The target is the tail terminator from Arsenicibacter rosenii.

Target sequence: MTPTSIYRDFFRPVAEAVPGVKTVMFGDGSTVDRMTADSRSADMYPCIFSLRPRYRMHDNGAHNYLAFFEAVFYVFVPAPVDDYGAQDAAYDQAEQMALAVLQQFKDGDGEACILETNTIECEPVSMMTVDPLSAYEVKLKLALPVASVFN

Starting minibinder: SKEEIKKIFEIIEEVLQELGVKDEDVEQIVSYVLNSDDLSENFMLDALDQVLNVLKKKHPEVYEEVMRRVQ

Predicted starting complex, target first:
């Protein structure tokens, strides 16, 4: 068991519960490039994709370990290249889904995590890939208990 | 204030113990906040909000007693 697996096991059910999501994936930037460049099925989207997080662990000297994750995730929604109205709608959908993920973190849906609310950054991005995508990128910091790593 | 927030965490710890409720993740967050001297007030507030929300959903008997003692 690793802090990354604890993060993944925390994030996946949150993202899978978002209405309309088709795929939840984890990886790095090269994974994103291969996924979007090699996609041949519209059934993949909308997709929530989390980068593998960087983290810092802190033990306060009393066997209390938190991992402080620097998390980045994307919501990808396809839209035709020359249809600006469809692109705007896809951005709106991506943003709504990203906020749904953040709302689940705040609701404490059975999981003890600490979302550092003043660290949340949301921005629209366009992917320069074979598939035309409208996306939102979310950056945030959250802390999860990870003492089980050191059993 | 940080002192007021820590007092609420102390109440949470006491109620968990008195009611015999065991939740390892909640207990670790509570202990982390109580035994750390370098936390920002914003972090402590975010932690408190999350713990109370989890207690409300998973351990409503703990949540109700905590809220009774805080008032």
């Amino acid at each position: 068991m690793t802090p990354t697996s604890i993060y993944r096991d925390f994030f996946r059910p949150v993202a899978e519960a978002v209405p309309g999501v088709k795929t939840v994936m984890f990886g790095d930037g090269s994974t994103v490039d291969r996924m979007t460049a090699d996609s041949r099925s519209a059934d993949m989207y909308p997709c929530i994709f989390s980068l593998r997080p960087r983290y810092r662990m802190h033990d306060n000297g009393a066997h209390n370990y938190l991992a402080f994750f620097e998390a980045v995730f994307y919501v990808f929604v396809p839209a035709p290249v020359d249809d600006y109205g469809a692109q705007d709608a896809a951005y709106d959908q991506a943003e709504q889904m990203a906020l749904a993920v953040l709302q689940q973190f705040k609701d404490g849906d059975g999981e003890a995590c600490i979302l550092e609310t003043n660290t949340i950054e949301c921005e629209p991005v366009s992917m320069m890939t074979v598939d035309p995508l409208s996306a939102y990128e979310v950056k945030l910091k959250l802390a999860l208990p990870v003492a089980s790593v050191f059993n | 204030s940080k002192e007021e927030i820590k007092k609420i965490f102390e109440i949470i710890e006491e109620v968990l113990q008195e009611l015999g409720v065991k939740d390892e993740d909640v207990e670790q967050i509570v202990s982390y906040v109580l035994n750390s001297d370098d936390l920002s007030e914003n972090f402590m507030l975010d932690a408190l909000d999350q713990v109370l929300n989890v207690l409300k959903k998973k351990h409503p008997e703990v949540y109700e007693e905590v809220m009774r003692r805080v008032q």

All structures and effects described here came from computational prediction, not measurement, and real binding may differ.

The first candidate carried D25N, in the binder's second helix. D25 lay against target P145, with its negative charge close to that of target E111. The predicted effect was positive, and this candidate became the parent. N25 kept the P145 contact, settled against target A112 and hydrogen-bonded to its backbone. The amide probably helped by removing a repulsion and supplying a hydrogen-bond donor, although binder D23 now sat near E111.

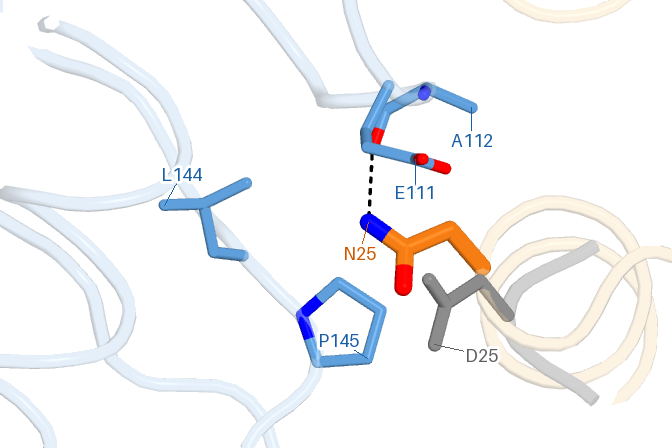
D25N beside target E111, A112 and P145, with the old side chain in gray, the new one in orange and target residues in blue. Here and below, any dashes link polar atoms that lie close in one sampled model; some don't hold up in repeat predictions, and the text doesn't count them.

N25G removed the side chain that touched target A112 and P145 and bonded to the A112 backbone. The modelled interaction got weaker. Glycine only grazed those residues and had no amide to make the bond; its flexibility may also have loosened the helix.

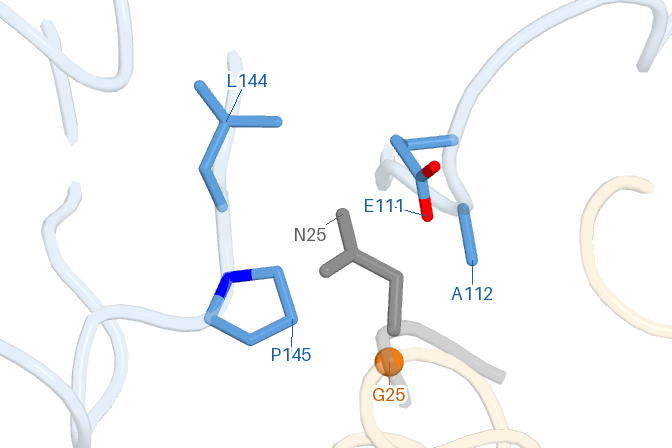
N25G with target E111, A112 and P145.

Further along the second helix came Y32N. The tyrosine hydrogen-bonded to target H58 and spread across H58, N60, N64, L66 and F68. This candidate scored below the parent. N32 still bonded to H58, added a bond to the target's N64 backbone and touched L66, but binder S36 lost its bond to target N60. Polar contacts apparently could not replace the ring's broad coverage.

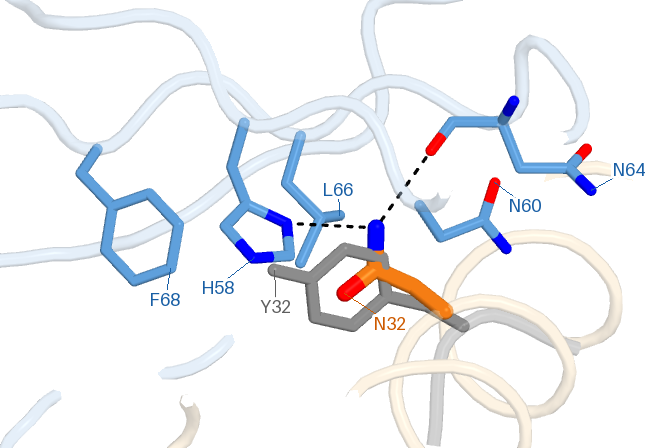
Y32N among target H58, N60, N64, L66 and F68.

D23S changed the binder loop residue whose charge lay near target E111. The prediction hardly moved, and the parent was kept. Serine made no lasting contact with the target, so the repulsion from this loop had probably cost little.

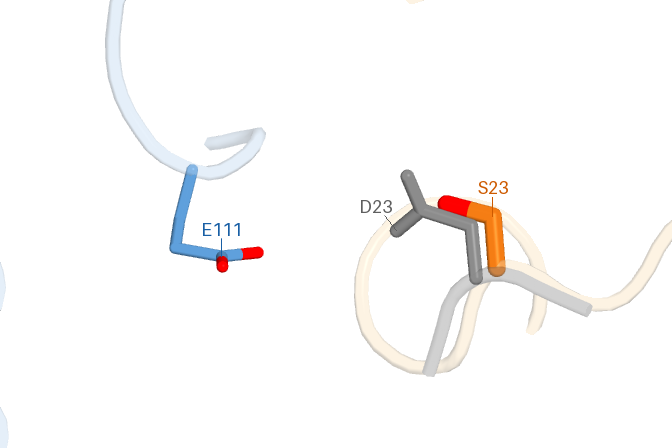
D23S near target E111.

I29F altered a second-helix residue nestled against target A112, C113, I114 and P145. The result was expected to be a weaker binder. Phenylalanine kept those neighbours and reached target L66, but binder N25 lost both its contact and its hydrogen bond with A112. The larger ring may have pushed this part of the helix out of position.

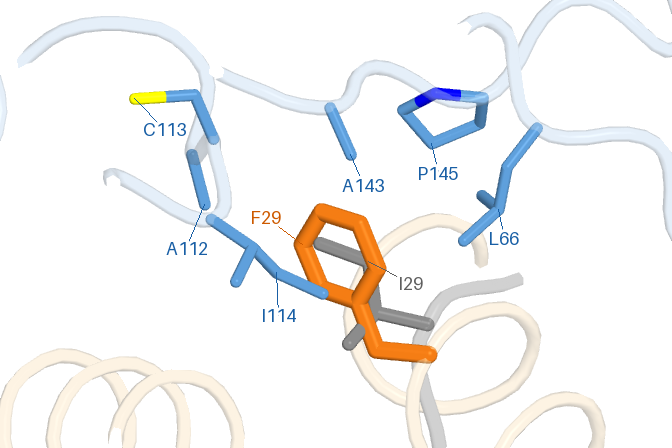
I29F with target L66, A112, C113, I114 and P145.

The next candidate combined N35L/K57Y. N35, in the second helix, touched target A62, while K57, in the third, formed a salt bridge with target D109. It scored far below the parent. L35 only brushed target N60, A62 and N64, and Y57 rested on D109 with no charge to pair with it. The bond from binder N25 to target A112 also disappeared. The lost salt bridge was a plausible cause, but this candidate could not separate the two changes.

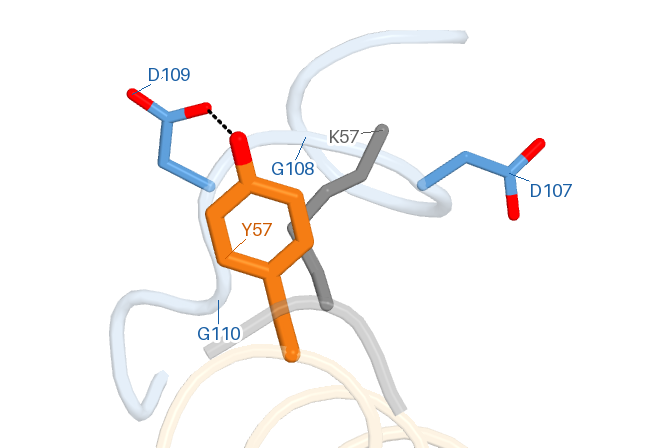
K57Y, one of the paired changes, beside target D107, G108 and D109.

N25I put a branched hydrophobic side chain in place of the amide bonded to the target's A112 backbone. The predicted effect was strongly negative. Isoleucine still touched target A112 and P145 but could not hydrogen-bond. Since it cost more than glycine had, nonpolar bulk beside a polar backbone was probably an additional burden.

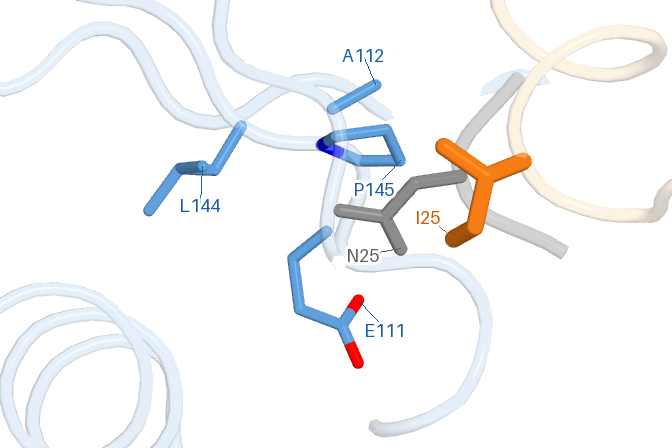
N25I with target E111, A112 and P145.

With I29R, a long, charged side chain replaced the isoleucine lying on target A112, C113, I114 and P145. The modelled interaction became much weaker. Arginine bonded to the target's E111 backbone and, of the old neighbours, kept only A112. Binder N25 again lost its A112 bond. This largely nonpolar patch seemed to need a compact hydrophobic residue.

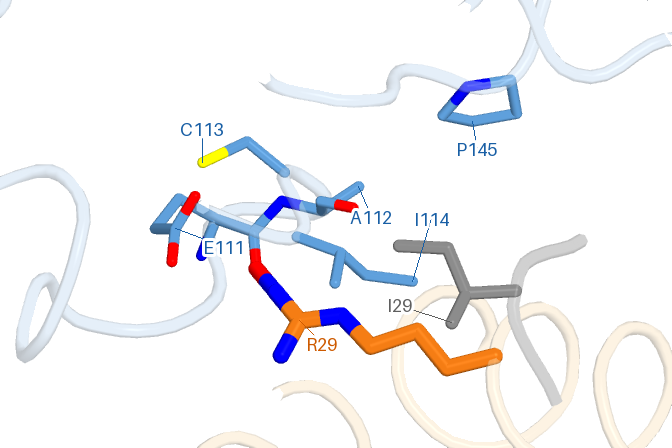
I29R with target E111, A112, I114 and P145.

N53Q lengthened a third-helix side chain that hydrogen-bonded to the backbone of target K106. The candidate scored level with the parent and was not carried forward. Glutamine made only glancing contact with target K106, D107 and G108, suggesting that the original bond was dispensable.

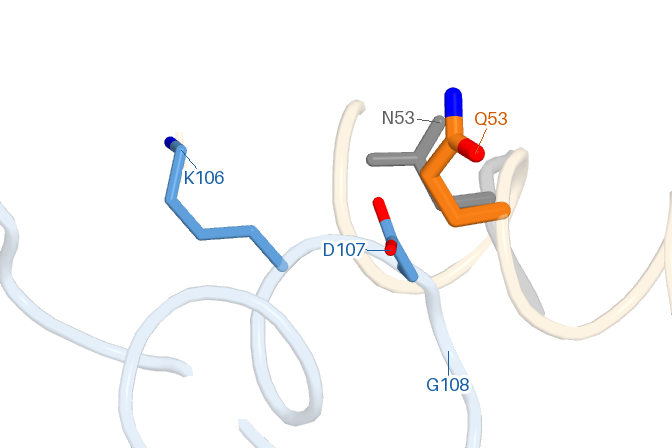
N53Q beside target K106, D107 and G108.

At the same position, N53Y swapped the amide bonded to target K106 for an aromatic ring. This was expected to be a much weaker binder. Y53 lay against target D107 and bonded to its backbone, but other contacts were lost: binder V54 with target G108, binder K58 with the target's G110 backbone, and binder N25 with target A112. Because glutamine had given up the K106 bond harmlessly, the likelier problem was the ring disturbing the fit along the target's loop.

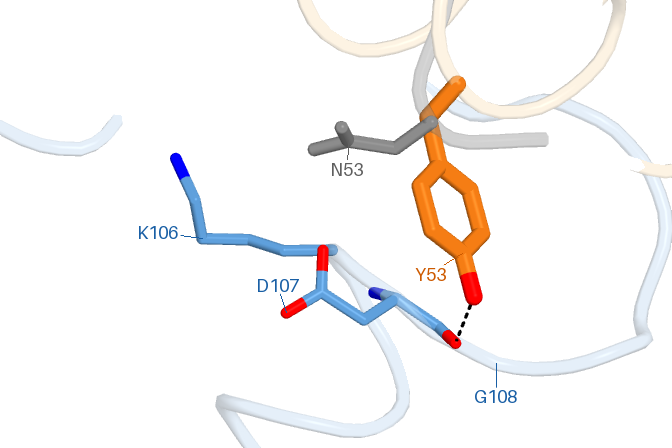
N53Y beside target K106, D107 and G108.

S36T added a methyl group to the serine in the loop after the binder's second helix, which hydrogen-bonded to target N60. The modelled interaction got stronger, making this the new parent. Threonine kept the bond and also leaned on N60, while binder Q28 gained a hydrogen bond to target N64. The methyl probably improved the fit without sacrificing the hydroxyl.

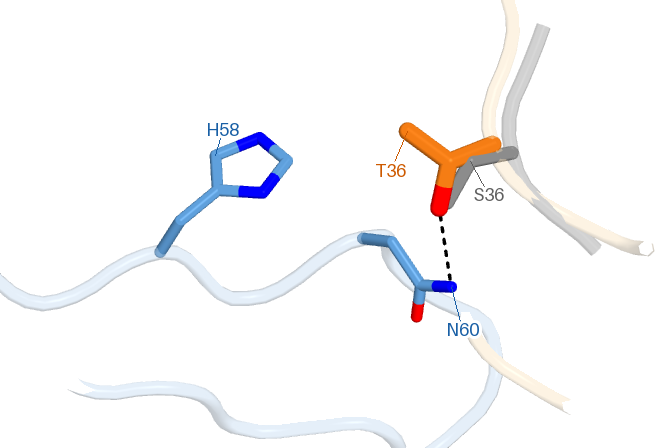
S36T near target H58 and N60.

Y32L replaced the ring that bonded to target H58 and covered N60, N64, L66 and F68. Its predicted effect was sharply negative. Leucine touched only L66, and the bonds from binder N25 to target A112 and binder Q28 to target N64 were lost too. Taken with the milder loss for asparagine, which had retained the H58 bond, this suggested that both the ring and its polar tip mattered.

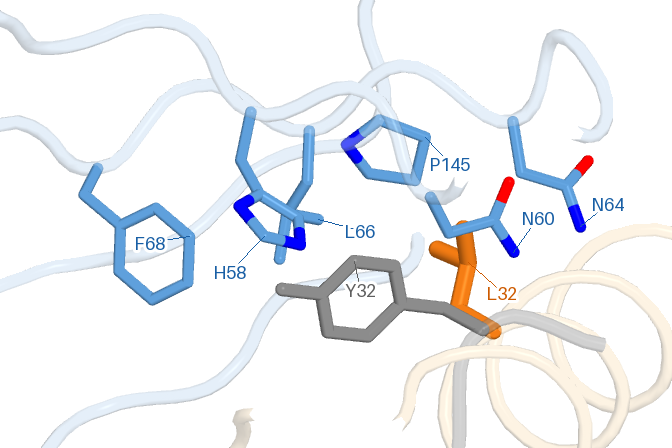
Y32L among target H58, N60, N64, L66 and F68.

N42D introduced a negative charge in the third helix, where asparagine had only skimmed target N118. The predicted effect was neutral, so the parent stayed. D42 formed a hydrogen bond to N118, but such a bond at the edge of the interface may gain little over one to water.

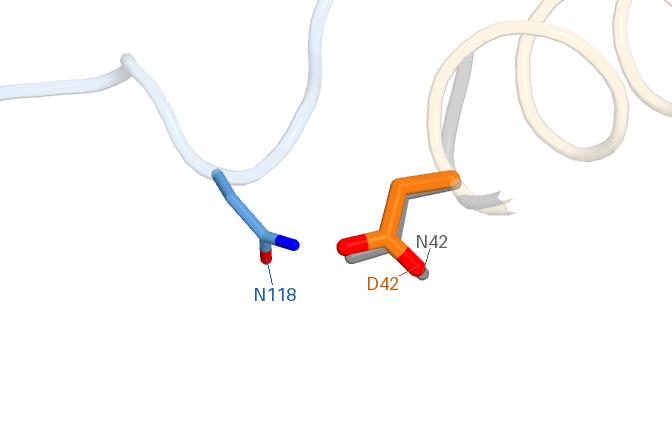
N42D beside target N118.

In the second helix, S31H enlarged a residue that hydrogen-bonded to target N64. The modelled interaction was about as strong as before, and the change was not kept. Histidine preserved the bond and added contact with target A62 and N64. The site evidently had room for a ring, but the extra contact brought no clear benefit.

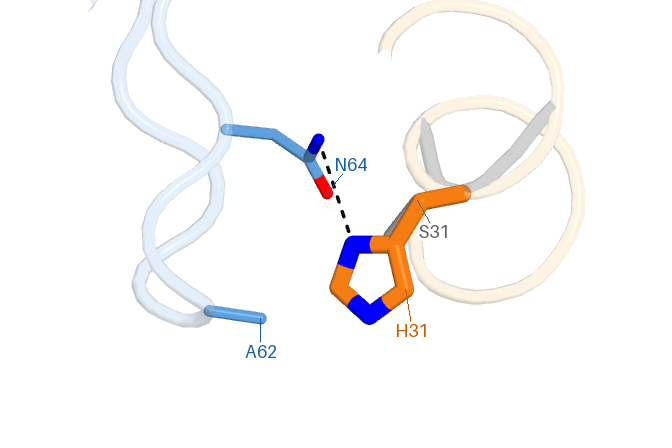
S31H with target A62 and N64.

N25L exchanged the asparagine on target A112 and P145 for a nonpolar residue of similar shape. The candidate fell well below the parent. Leucine touched target E111 and P145 but lost A112 and its backbone bond, and binder I29 slipped off target C113. As with isoleucine, the likely fault was hydrophobic bulk where a neutral hydrogen-bonding group fitted.

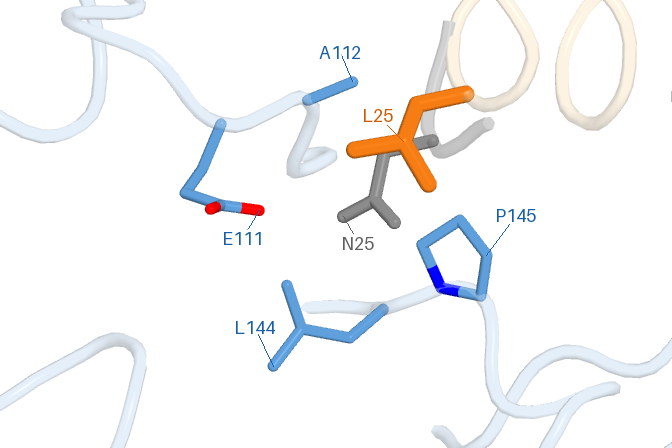
N25L with target E111, A112 and P145.

K57Y was then tried alone, removing the lysine that lay against target D109 and formed a salt bridge with it. A much weaker binder was predicted. Tyrosine still touched D109, but binder N25, T36 and V54 each lost contact surface, and a new salt bridge between binder K58 and target E111 did not compensate. This change was thus enough to explain the earlier N35L/K57Y result, probably through the lost charge pair, the ring's bulk or both. The effect of N35L remained unknown.

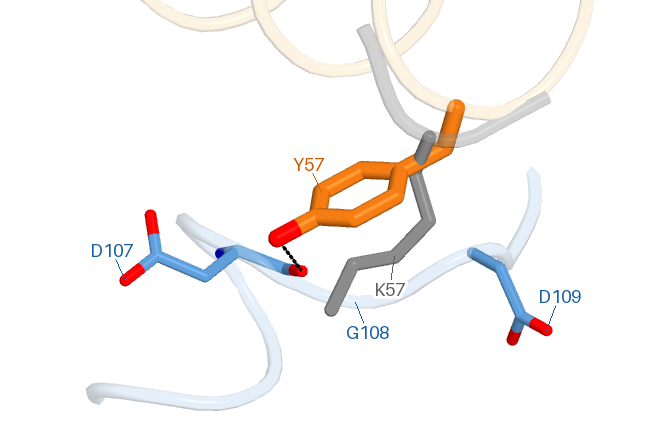
K57Y beside target D107, G108 and D109.

Q50G removed a third-helix side chain that touched target A112 and C113 and bonded to the backbone of target F105. It scored above the parent and replaced it. Glycine had little contact with A112 or C113, and binder D46 lost its bond to the target's T117 backbone, while binder K57 gained contact with target G108. These contacts did not readily explain the gain. Possibly the glutamine had been crowded, and removing it let the helix sit more comfortably.

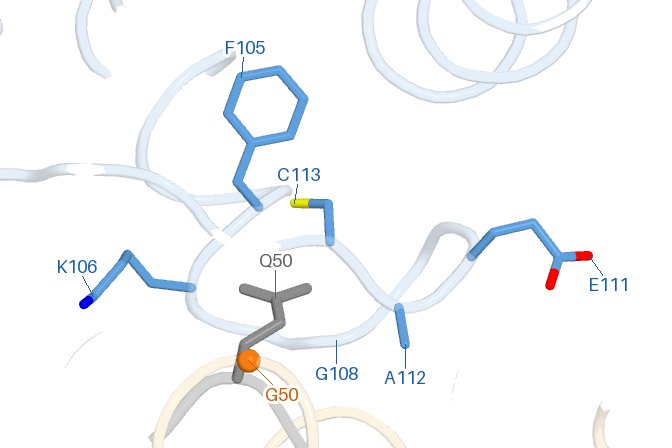
Q50G with target F105, A112 and C113.

F9H/D46N paired a first-helix change, where F9 had no persistent target contact, with a third-helix change, where D46 rested on target L115. The predicted effect was positive, and both were carried forward. H9 also stayed clear of the target, and N46 kept the L115 contact, so the contacts offered no explanation. Removing a negative charge near an acidic stretch of the target might have helped, but neither change was tested alone.

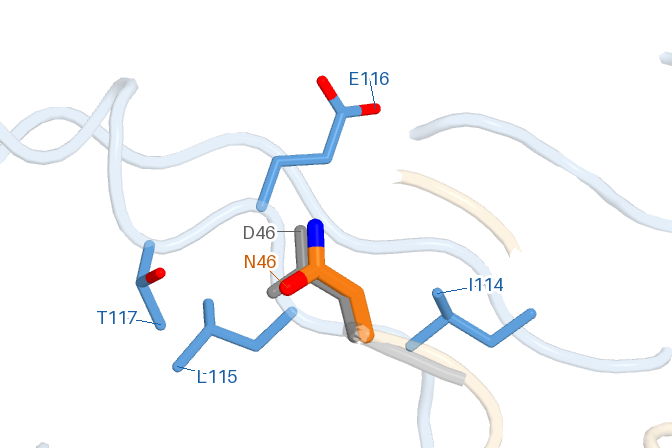
D46N, one of the paired changes, with target I114, L115, E116 and T117.

That candidate, carrying F9H/D25N/S36T/D46N/Q50G, was the best overall. It was expected to be a far stronger binder than the starting design, and its interface was modelled with confidence.

Final minibinder: SKEEIKKIHEIIEEVLQELGVKDENVEQIVSYVLNTDDLSENFMLNALDGVLNVLKKKHPEVYEEVMRRVQ

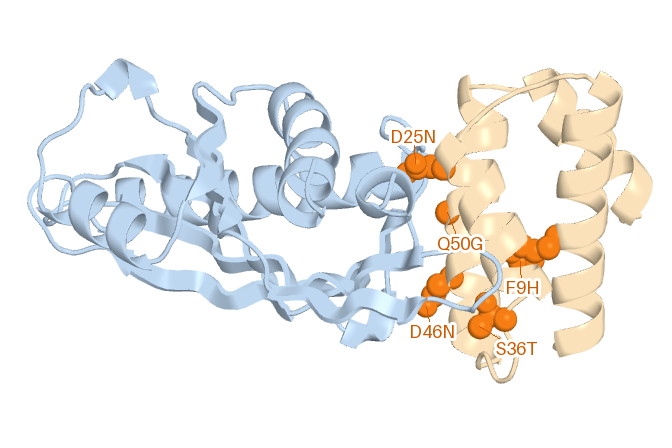
The final complex, with the target in pale blue, the binder in pale orange and side chains that differ from the start as orange spheres.

For this target, the predictions favored a binder whose second and third helices covered the nonpolar patch around target A112, I114 and P145, with polar contacts on either side. Binder position 29 did best as a compact hydrophobic residue, isoleucine. Binder F43 and A47 also lay on target I114, though neither was varied. Position 32 favored tyrosine, with its ring across target N60, N64 and L66 and a hydrogen bond to H58. Position 25 favored a neutral amide bonded to the target's A112 backbone, position 36 a threonine against target N60, and position 57 a lysine paired with target D109. Glycine was preferred to glutamine at 50, while H9 and N46 were supported only as a pair.

The changes tried at binder positions 23, 31 and 42 made little difference, as did glutamine at 53. The predictions argued against aspartate, glycine or hydrophobic side chains at 25, phenylalanine or arginine at 29, loss of the ring at 32, and tyrosine at 53 or 57. New contacts were a poor guide on their own, especially when they came at the expense of the existing fit along target G108 to A112.